# A nanobody against bacterial glyceraldehyde-3-phosphate dehydrogenase 1

The surface this nanobody covers on bacterial glyceraldehyde-3-phosphate dehydrogenase 1 centres on a helix near the target's C-terminus. To one side lie a strand and a short helix from the N-terminal region, and to the other lie loops from later in the chain.

Target sequence: MFSQRDPAAIPWRSAGVDVVIEATGLFTEKAKAMAHITHGGAKRVIISAPAKDDDITIVMGVNDAQYDPVRHQVVSNGSCTTNGLAPAAQVLHQTFGIEHGLMNTTHAYTNSQALHDQPEKDLRGARAAAVSIVPYSSGAAKAIGKVIPELDGRMTGYSLRVPVPVVSIVDLTVNLQREATAEDINAAFRAAAASGPLQGILGYSDQPLVSSDYRGDPRSSIIDGLSTLVIGGKMVKILAWYDNEWGFSNRLIDLALLMEKRGL

Starting nanobody: QVQLQESGGGLVQAGGSLRLSCAASGFTVSDYTMGWYRQAPGKEREFVAWINMVDFTNYADSVKGRFTISRDNAKNTVYLQMNSLKPEDTAVYYCARFGIEAGFFYRYWGQGTQVTVSS

Predicted starting complex, target first:
Amino acid sequence: MFSQRDPAAIPWRSAGVDVVIEATGLFTEKAKAMAHITHGGAKRVIISAPAKDDDITIVMGVNDAQYDPVRHQVVSNGSCTTNGLAPAAQVLHQTFGIEHGLMNTTHAYTNSQALHDQPEKDLRGARAAAVSIVPYSSGAAKAIGKVIPELDGRMTGYSLRVPVPVVSIVDLTVNLQREATAEDINAAFRAAAASGPLQGILGYSDQPLVSSDYRGDPRSSIIDGLSTLVIGGKMVKILAWYDNEWGFSNRLIDLALLMEKRGL
Amino acid sequence: QVQLQESGGGLVQAGGSLRLSCAASGFTVSDYTMGWYRQAPGKEREFVAWINMVDFTNYADSVKGRFTISRDNAKNTVYLQMNSLKPEDTAVYYCARFGIEAGFFYRYWGQGTQVTVSS
């Protein structure tokens, strides 16, 4: 492990590395992340977070067909929450049409929170993660327009951080353009999970499972089919589980492999 | 310590078949995405196939329909079934385990096994 924090000082070329995963949270802007390429000798950079001025944001299974190795050197994989949300939103939108959506993610605590109360700029974020439910801002739902342009401006949401160390759940409420029953919605998710670009990325379960049962699941989004609700034919709630660490880590591997396949 | 040992290479006539094996030790193959690469003389190592932890697979366009990656979790072994072999498939074939280590996308390589396809 290299001890230096300046990307320009890290000798990626000497270490034989071709794709760097920028996971520190310090270099989420393209200009800063580009130092891995221009000075460090890496061929490509994946930012494992939402990014500013990245060449493209990719959610595997959703918009990965748009990756172009000529144009895209610094690629964001978005957030774990966007990766948990976007596969489900795509199925709903392609099958039924989404007018608007509100997302909550009930989210495991992260490194941005302390396990004990401590000073922070966000007064709620300063509260101890191990004992409190903490409302947290999240750009993940608004960011969906980066990967599903038709939904730009149609979704927003936030996070409720809970005293759970791993595994989170997307709680998505949408108004549909076309009427659907709960079974119509579940059938669409089963079909998308079984074949097509979301195979191995989207899952579907009709088993009465809870968060701890999804620890270590490599998929981005697993629909909880027992929890699908419809009211009035058009107002829908779905739940989608995701291991916010393991699932996201596997999409980073998938993105690196896509980059390799298309040209380094 | 992580080790990958390939076997099953050899000389085969065009149109023939071979099955490569990759025996793994020091880790469980079902916990990782596993792959095959190949390197012809004077060329860069190129991707052939991968299989992920839920058995989804991906192939290079040049081998699609002819090669099949699989694994046997009880034997901790990954296979590459190669059918309808062509002279351009001649290469050293390497097994790989993928991971992210200290901020790097990383490939753990085996020793390689030679495949030679004659016309």

All structures and outcomes here are computed rather than measured, so every statement about binding is a prediction. Residues are numbered sequentially along each chain, without an antibody numbering scheme.

In the starting model, the binder's CDR3 runs along the target strand at Val19 to Ile21 and leans against the C-terminal helix. CDR2 reaches both that helix and the target loops at Gln199 and Pro218. Each design is made from the running best, initially this starting nanobody, and compared with it.

## The central helix and its flanks

The first design combines F98W and G103K in CDR3. The binder's Phe98 rests on target Leu257, and Gly103 forms a backbone-to-backbone hydrogen bond with target Ile21. Predicted affinity falls sharply, and both swaps are dropped. The model finds no reliable placement for the binder, so there are no new contacts to read. Either larger side chain could crowd the interface.

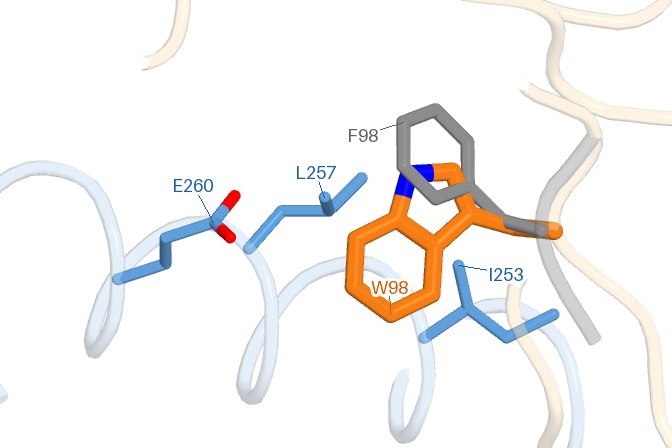
F98W is overlaid on the earlier pose near target Ile253, Leu257 and Glu260, with the old side chain gray, the new one orange and target residues blue. Each close-up shows one of several predicted models, with close polar atoms joined by dashes; some don't hold up in repeat predictions, and the text doesn't count them.

The next design makes F98I alone, again replacing the ring that lies against target Leu257. Predicted affinity rises, and this becomes the running best. Ile98 keeps the Leu257 contact, while the binder's Phe105 now also presses against target Val19. A smaller, branched hydrophobic side chain may let CDR3 settle closer to the strand.

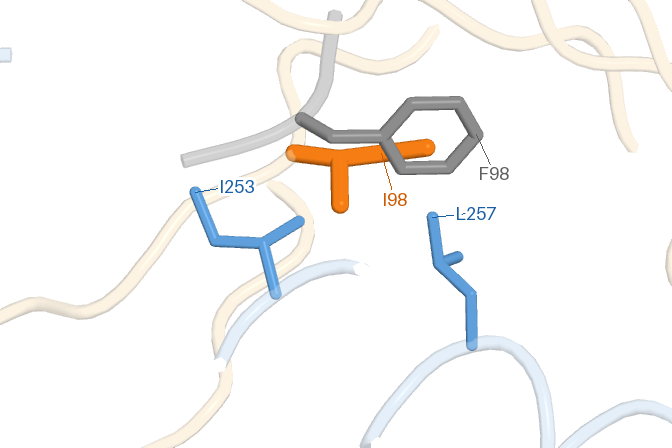
F98I is shown with target Ile253 and Leu257.

M53L and F104V change opposite flanks. In the running best, CDR2's Met53 touches target Pro218 and Trp246, and CDR3's Phe104 touches target Val17 and Val20. The modelled interaction gets stronger, and both swaps carry forward. Leu53 sits against Trp246, and Val104 against Trp12 and Val17. Compact aliphatic groups plausibly fit these hydrophobic patches well, though neither swap can be credited alone.

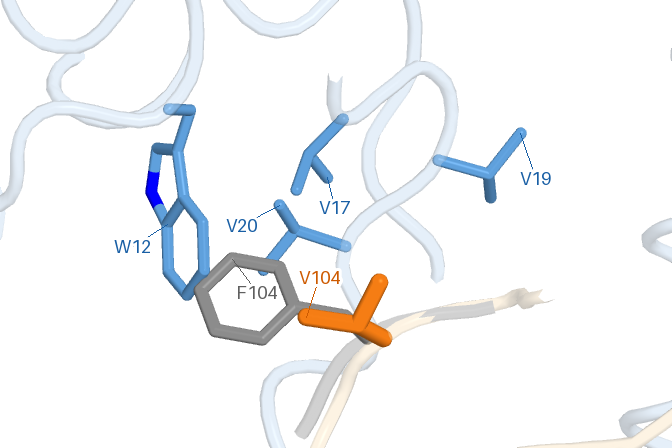
F104V is shown among target Trp12, Val17, Val19 and Val20.

L53N, F56Q and G99I come next. The binder's Leu53 contacts target Trp246, Phe56 lies against Gln199, and Gly99 just grazes Ile253. Predicted affinity decreases, so the running best stands. The binder shifts position: Asn53 touches Pro218 and hydrogen-bonds to Asn250, Gln56 bonds to the Gln199 backbone while contacting Gln199 and Gly200, and Ile99 finds no lasting partner. The new hydrogen bonds may not repay the loss of hydrophobic contact, or the bulk at position 99 may disturb CDR3.

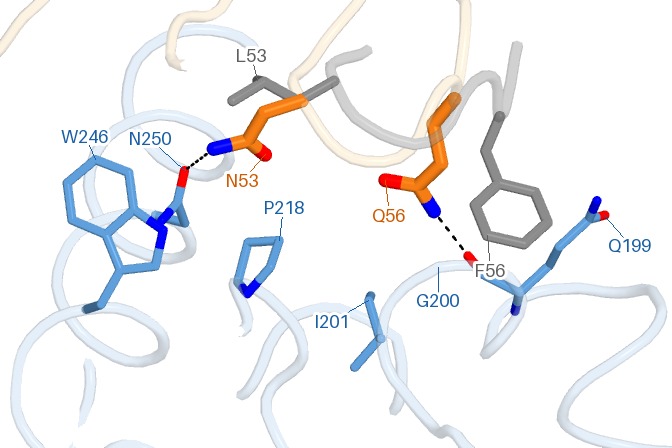
L53N and F56Q are shown with nearby target residues, including Gln199, Gly200, Pro218, Trp246 and Asn250.

## CDR3 and the target strand

Another design joins N58Y, G99M and V104M. Beforehand, the binder's Asn58 hydrogen-bonds to target Lys261, Gly99 brushes Ile253, and Val104 nestles against Trp12 and Val17. The modelled interaction gets much weaker, and the design is set aside. No dependable pose emerges to explain why. Both designs that replace Gly99 fare worse, which could reflect a need for flexibility there, but each includes other swaps.

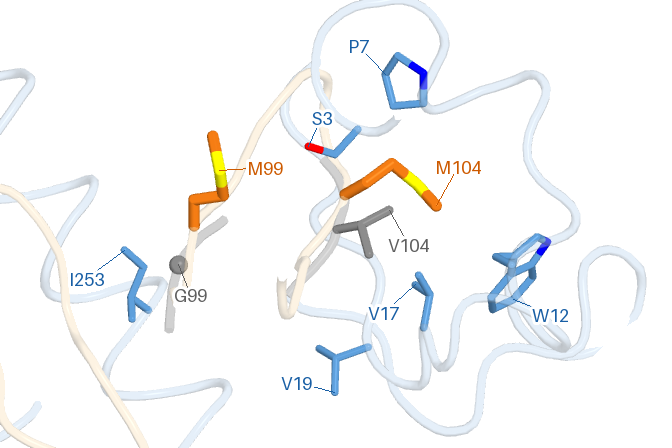
V104M and G99M are shown with nearby target residues, including Trp12, Val17, Val19 and Ile253.

A102K, G103Y and F105N alter the stretch of CDR3 beside the strand. Ala102 lightly touches target Met1 and Phe2. Gly103 and Phe105 pair their backbones with target Ile21 and Val19, respectively, and Phe105 also lies against Val19, Ala256 and Leu257. Predicted affinity falls steeply, and none of the swaps is kept. The binder cannot be placed with confidence. Losing the Phe105 ring or crowding position 103 could each undo the strand pairing.

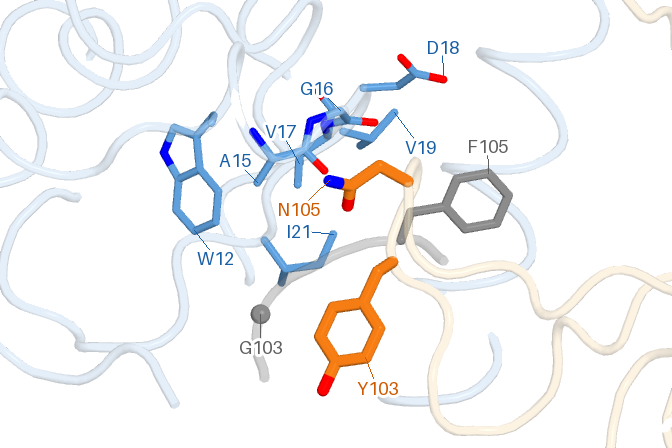
G103Y and F105N are overlaid on the earlier pose near target Trp12, Val17, Asp18, Val19 and Ile21.

## CDR2 and the target loops

The single swap L53W replaces the binder leucine that rests on target Trp246. Predicted affinity decreases greatly, so leucine stays. Trp53 reaches both Pro218 and Trp246, but the binder's Phe56 trades target Gln199 for Arg219, and its Asn58 and Tyr59 lose their hydrogen bonds to target Lys261. The large indole appears to make its local contacts at the cost of displacing the rest of CDR2.

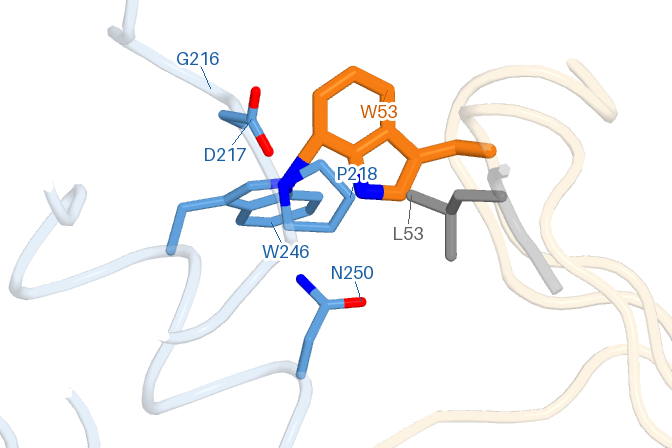
L53W is shown with target Gly216, Asp217, Pro218, Trp246 and Asn250.

D31N in CDR1 accompanies V54A and F56V in CDR2. Asp31 has no persistent target contact, Val54 sits on target Gly200 and Pro218, and Phe56 on Gln199. Predicted affinity increases greatly, and all three swaps enter the running best. Asn31 skims Trp246, Ala54 only grazes Gly200 and Pro218, and Val56 keeps the Gln199 contact. These contacts do not explain so large a gain. Smaller side chains may ease the fit against the loops, or removing a negative charge may help.

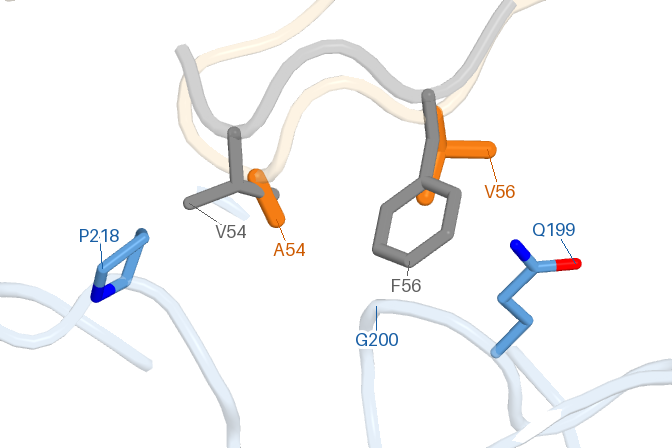
F56V and V54A are shown with target Gln199, Gly200 and Pro218.

## The polar end of the helix and the rim

N58Q, E101M and A102F act around the edge of the site. The binder's Asn58 hydrogen-bonds to target Lys261, Glu101 has no regular partner, and Ala102 brushes Met1 and Phe2. The modelled interaction gets weaker, and the swaps are discarded. Gln58 keeps the Lys261 bond, Met101 remains unengaged, and Phe102 settles against Met1. The contacts show no clear loss, though exposing hydrophobic groups at the rim may carry a cost.

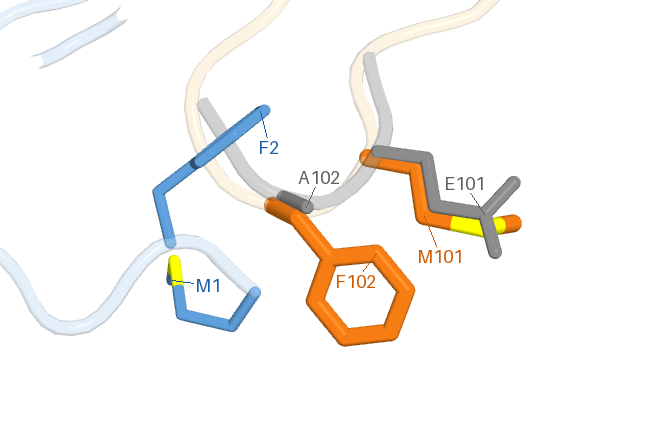
A102F and E101M are shown with target Met1 and Phe2.

N52Q and Y59N both lie in CDR2, where Asn52 only just reaches target Asp254 and the Tyr59 backbone hydrogen-bonds to Lys261. Predicted affinity falls, leaving the running best as it is. Gln52 gains a hydrogen bond to Asp254 and contact with Leu257, and the binder's Trp50 now meets Lys261, but Asn59 retains only a glancing contact with that lysine. The lost backbone bond may outweigh the gains, although either swap could be responsible.

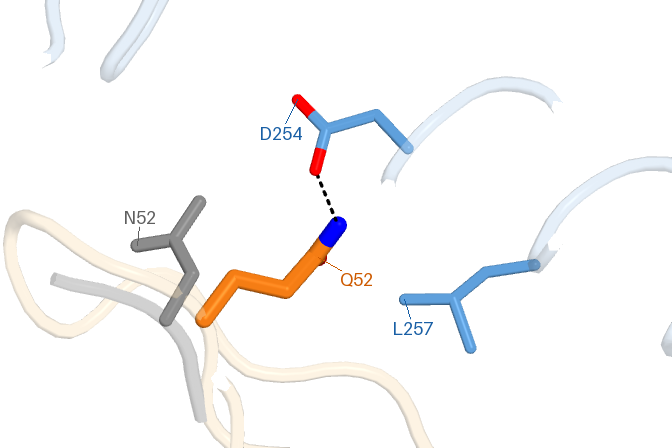
N52Q is shown with target Asp254 and Leu257.

Y59Q alone changes the same binder tyrosine, whose main chain bonds to target Lys261. Predicted affinity is essentially unchanged, and Tyr59 is retained. Gln59 makes the same backbone bond, suggesting that the aromatic ring matters little while the main chain stays in place.

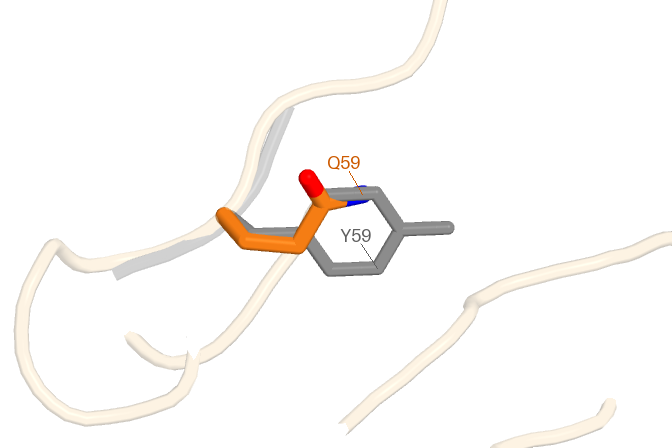
Y59Q is shown with no target residue close enough to be drawn.

V56E, G103A and R107N span the interface. The binder's Val56 touches target Gln199, Gly103 pairs with the Ile21 backbone, and Arg107 forms salt bridges with Asp18 and Glu260. Predicted affinity decreases sharply, and the design is dropped. The model gives no trustworthy pose. Removing the positive charge beside two target acids is a plausible cause, as is adding even a methyl group at position 103 or a charge at position 56.

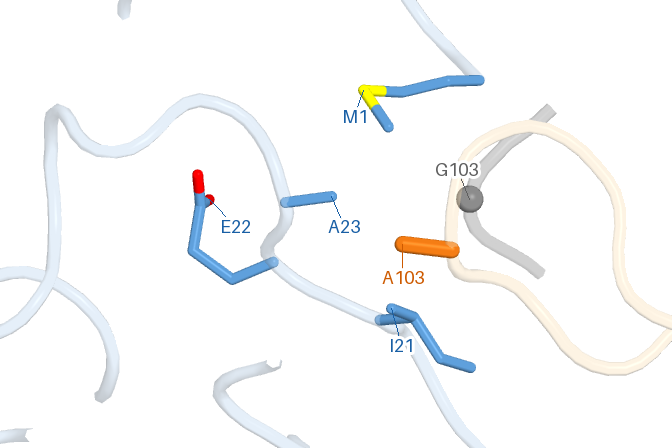
G103A is overlaid on the earlier pose near target Met1, Ile21, Glu22 and Ala23.

N58D puts a carboxylate in place of the binder amide that hydrogen-bonds to target Lys261. The modelled interaction holds about steady, so Asn58 remains. Asp58 lies against Lys261 and forms a salt bridge with it. The cost of stripping water from the charged groups may cancel their added attraction.

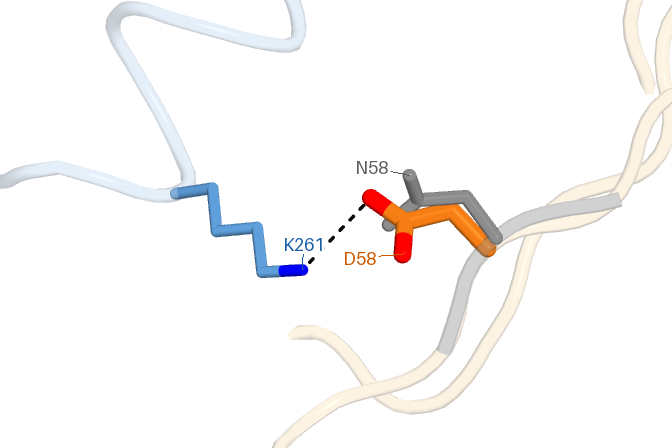
N58D is shown with target Lys261.

## The hydrophobic face of the helix

I100R is paired with A102Y in CDR3. Ile100 fits among target Ile21, Leu252 and Ile253, while Ala102 skims Met1 and Phe2. Predicted affinity falls by a wide margin, and neither swap is kept. Arg100 still touches Ile21 but loses both helix residues, and Tyr102 makes no stable contact. A charged group in this hydrophobic patch is the likelier cause, although it is not tested alone.

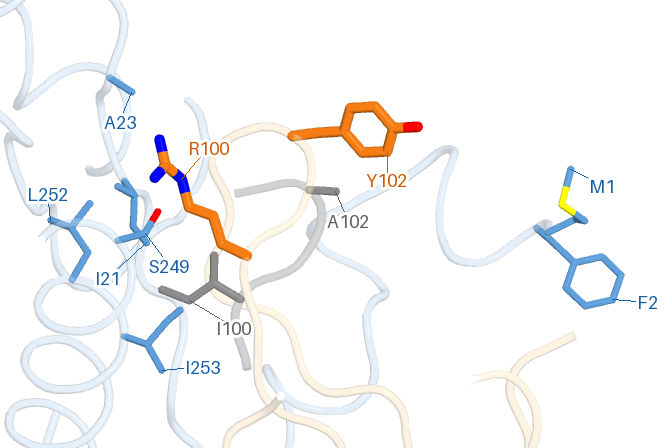
I100R and A102Y are shown with nearby target residues, including Met1, Phe2, Ile21, Leu252 and Ile253.

A54G and I98L follow. The binder's Ala54 lightly contacts target Gly200 and Pro218, and Ile98 rests on Leu257. The modelled interaction gets weaker, and the running best is unchanged. Gly54 loses its hold on the loops, while Leu98 still meets Leu257. Glycine may loosen CDR2, or leucine's different branching may fit less well than isoleucine's.

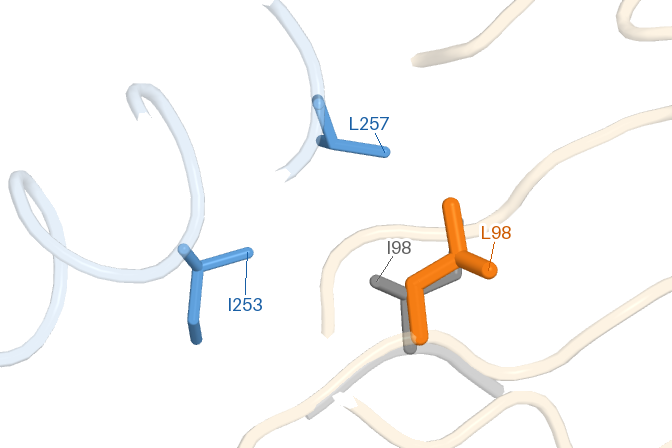
I98L is shown with target Ile253 and Leu257.

V56Y, I98Y and V104Y place tyrosines where the binder's Val56 touches target Gln199, Ile98 touches Leu257, and Val104 touches Trp12 and Val17. Predicted affinity decreases steeply, and the swaps are rejected. The binder moves on the target, with Tyr56 only grazing Gln199, Tyr98 still on Leu257, and Tyr104 against Val17 and Val20. The rings may be too bulky for the earlier fit, consistent with the gains in designs that remove phenylalanine from these positions.

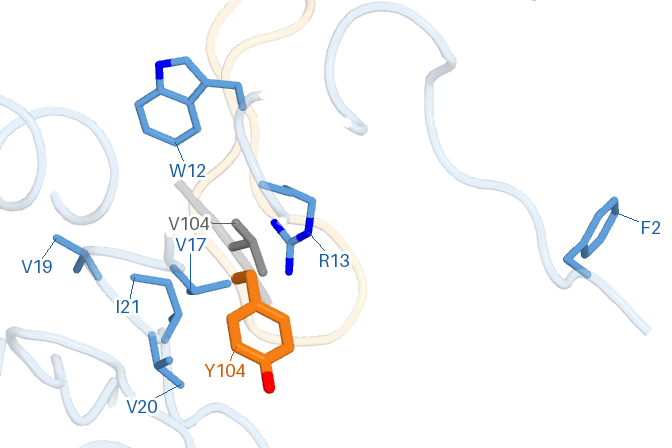
V104Y is shown with nearby target residues, including Trp12, Val17, Val19 and Val20.

## The whole interface

The best design overall carries D31N, M53L, V54A, F56V, F98I and F104V. Its predicted affinity is far higher than that of the starting nanobody, and its interface is modelled with confidence.

Final nanobody: QVQLQESGGGLVQAGGSLRLSCAASGFTVSNYTMGWYRQAPGKEREFVAWINLADVTNYADSVKGRFTISRDNAKNTVYLQMNSLKPEDTAVYYCARIGIEAGVFYRYWGQGTQVTVSS

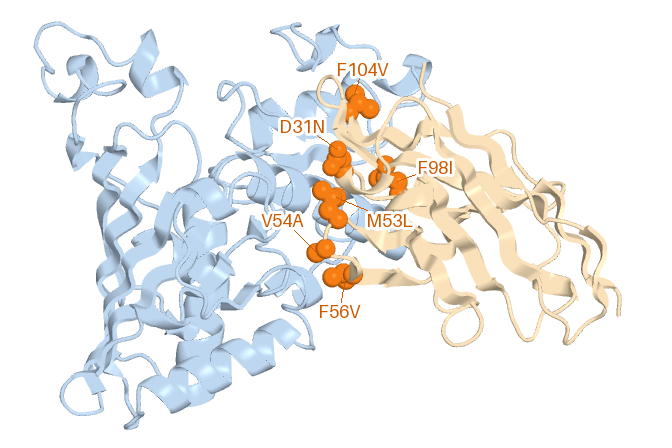
The whole final complex is shown with the target pale blue, the binder pale orange and the side chains that differ from the start as orange spheres.

The predictions favor a CDR3 whose backbone pairs with target Ile21 and Val19 through Gly103 and Phe105. Hydrophobic side chains surround that pairing: Ile100 against target Ile21, Leu252 and Ile253, Phe105 against Val19, Ala256 and Leu257, and Val104 against Trp12 and Val17. The binder's Ile98 joins Trp50 on target Leu257, and F98I is the only gain traced to a single swap.

In CDR2, the predictions favor modest nonpolar side chains: leucine at 53 against target Pro218 and Trp246, alanine at 54, and valine at 56 against Gln199. Polar contacts complete the site. The binder's Arg107 bridges target Asp18 and Glu260, and framework Tyr37 hydrogen-bonds to Glu260. Target Lys261 is met by the binder's Phe47, Asn58 and Tyr59 backbone, with aspartate at 58 or glutamine at 59 serving about equally well.

The clearest thing to avoid is tryptophan at 53. On the less direct evidence of combined swaps, the predictions also disfavor aromatic bulk at 56 and 104, replacing Gly99 or Gly103, a charge at 100, and losing Phe105 or Arg107. At 98 they prefer isoleucine to phenylalanine, in keeping with a broader preference for compact side chains that leave the backbone hydrogen bonds intact.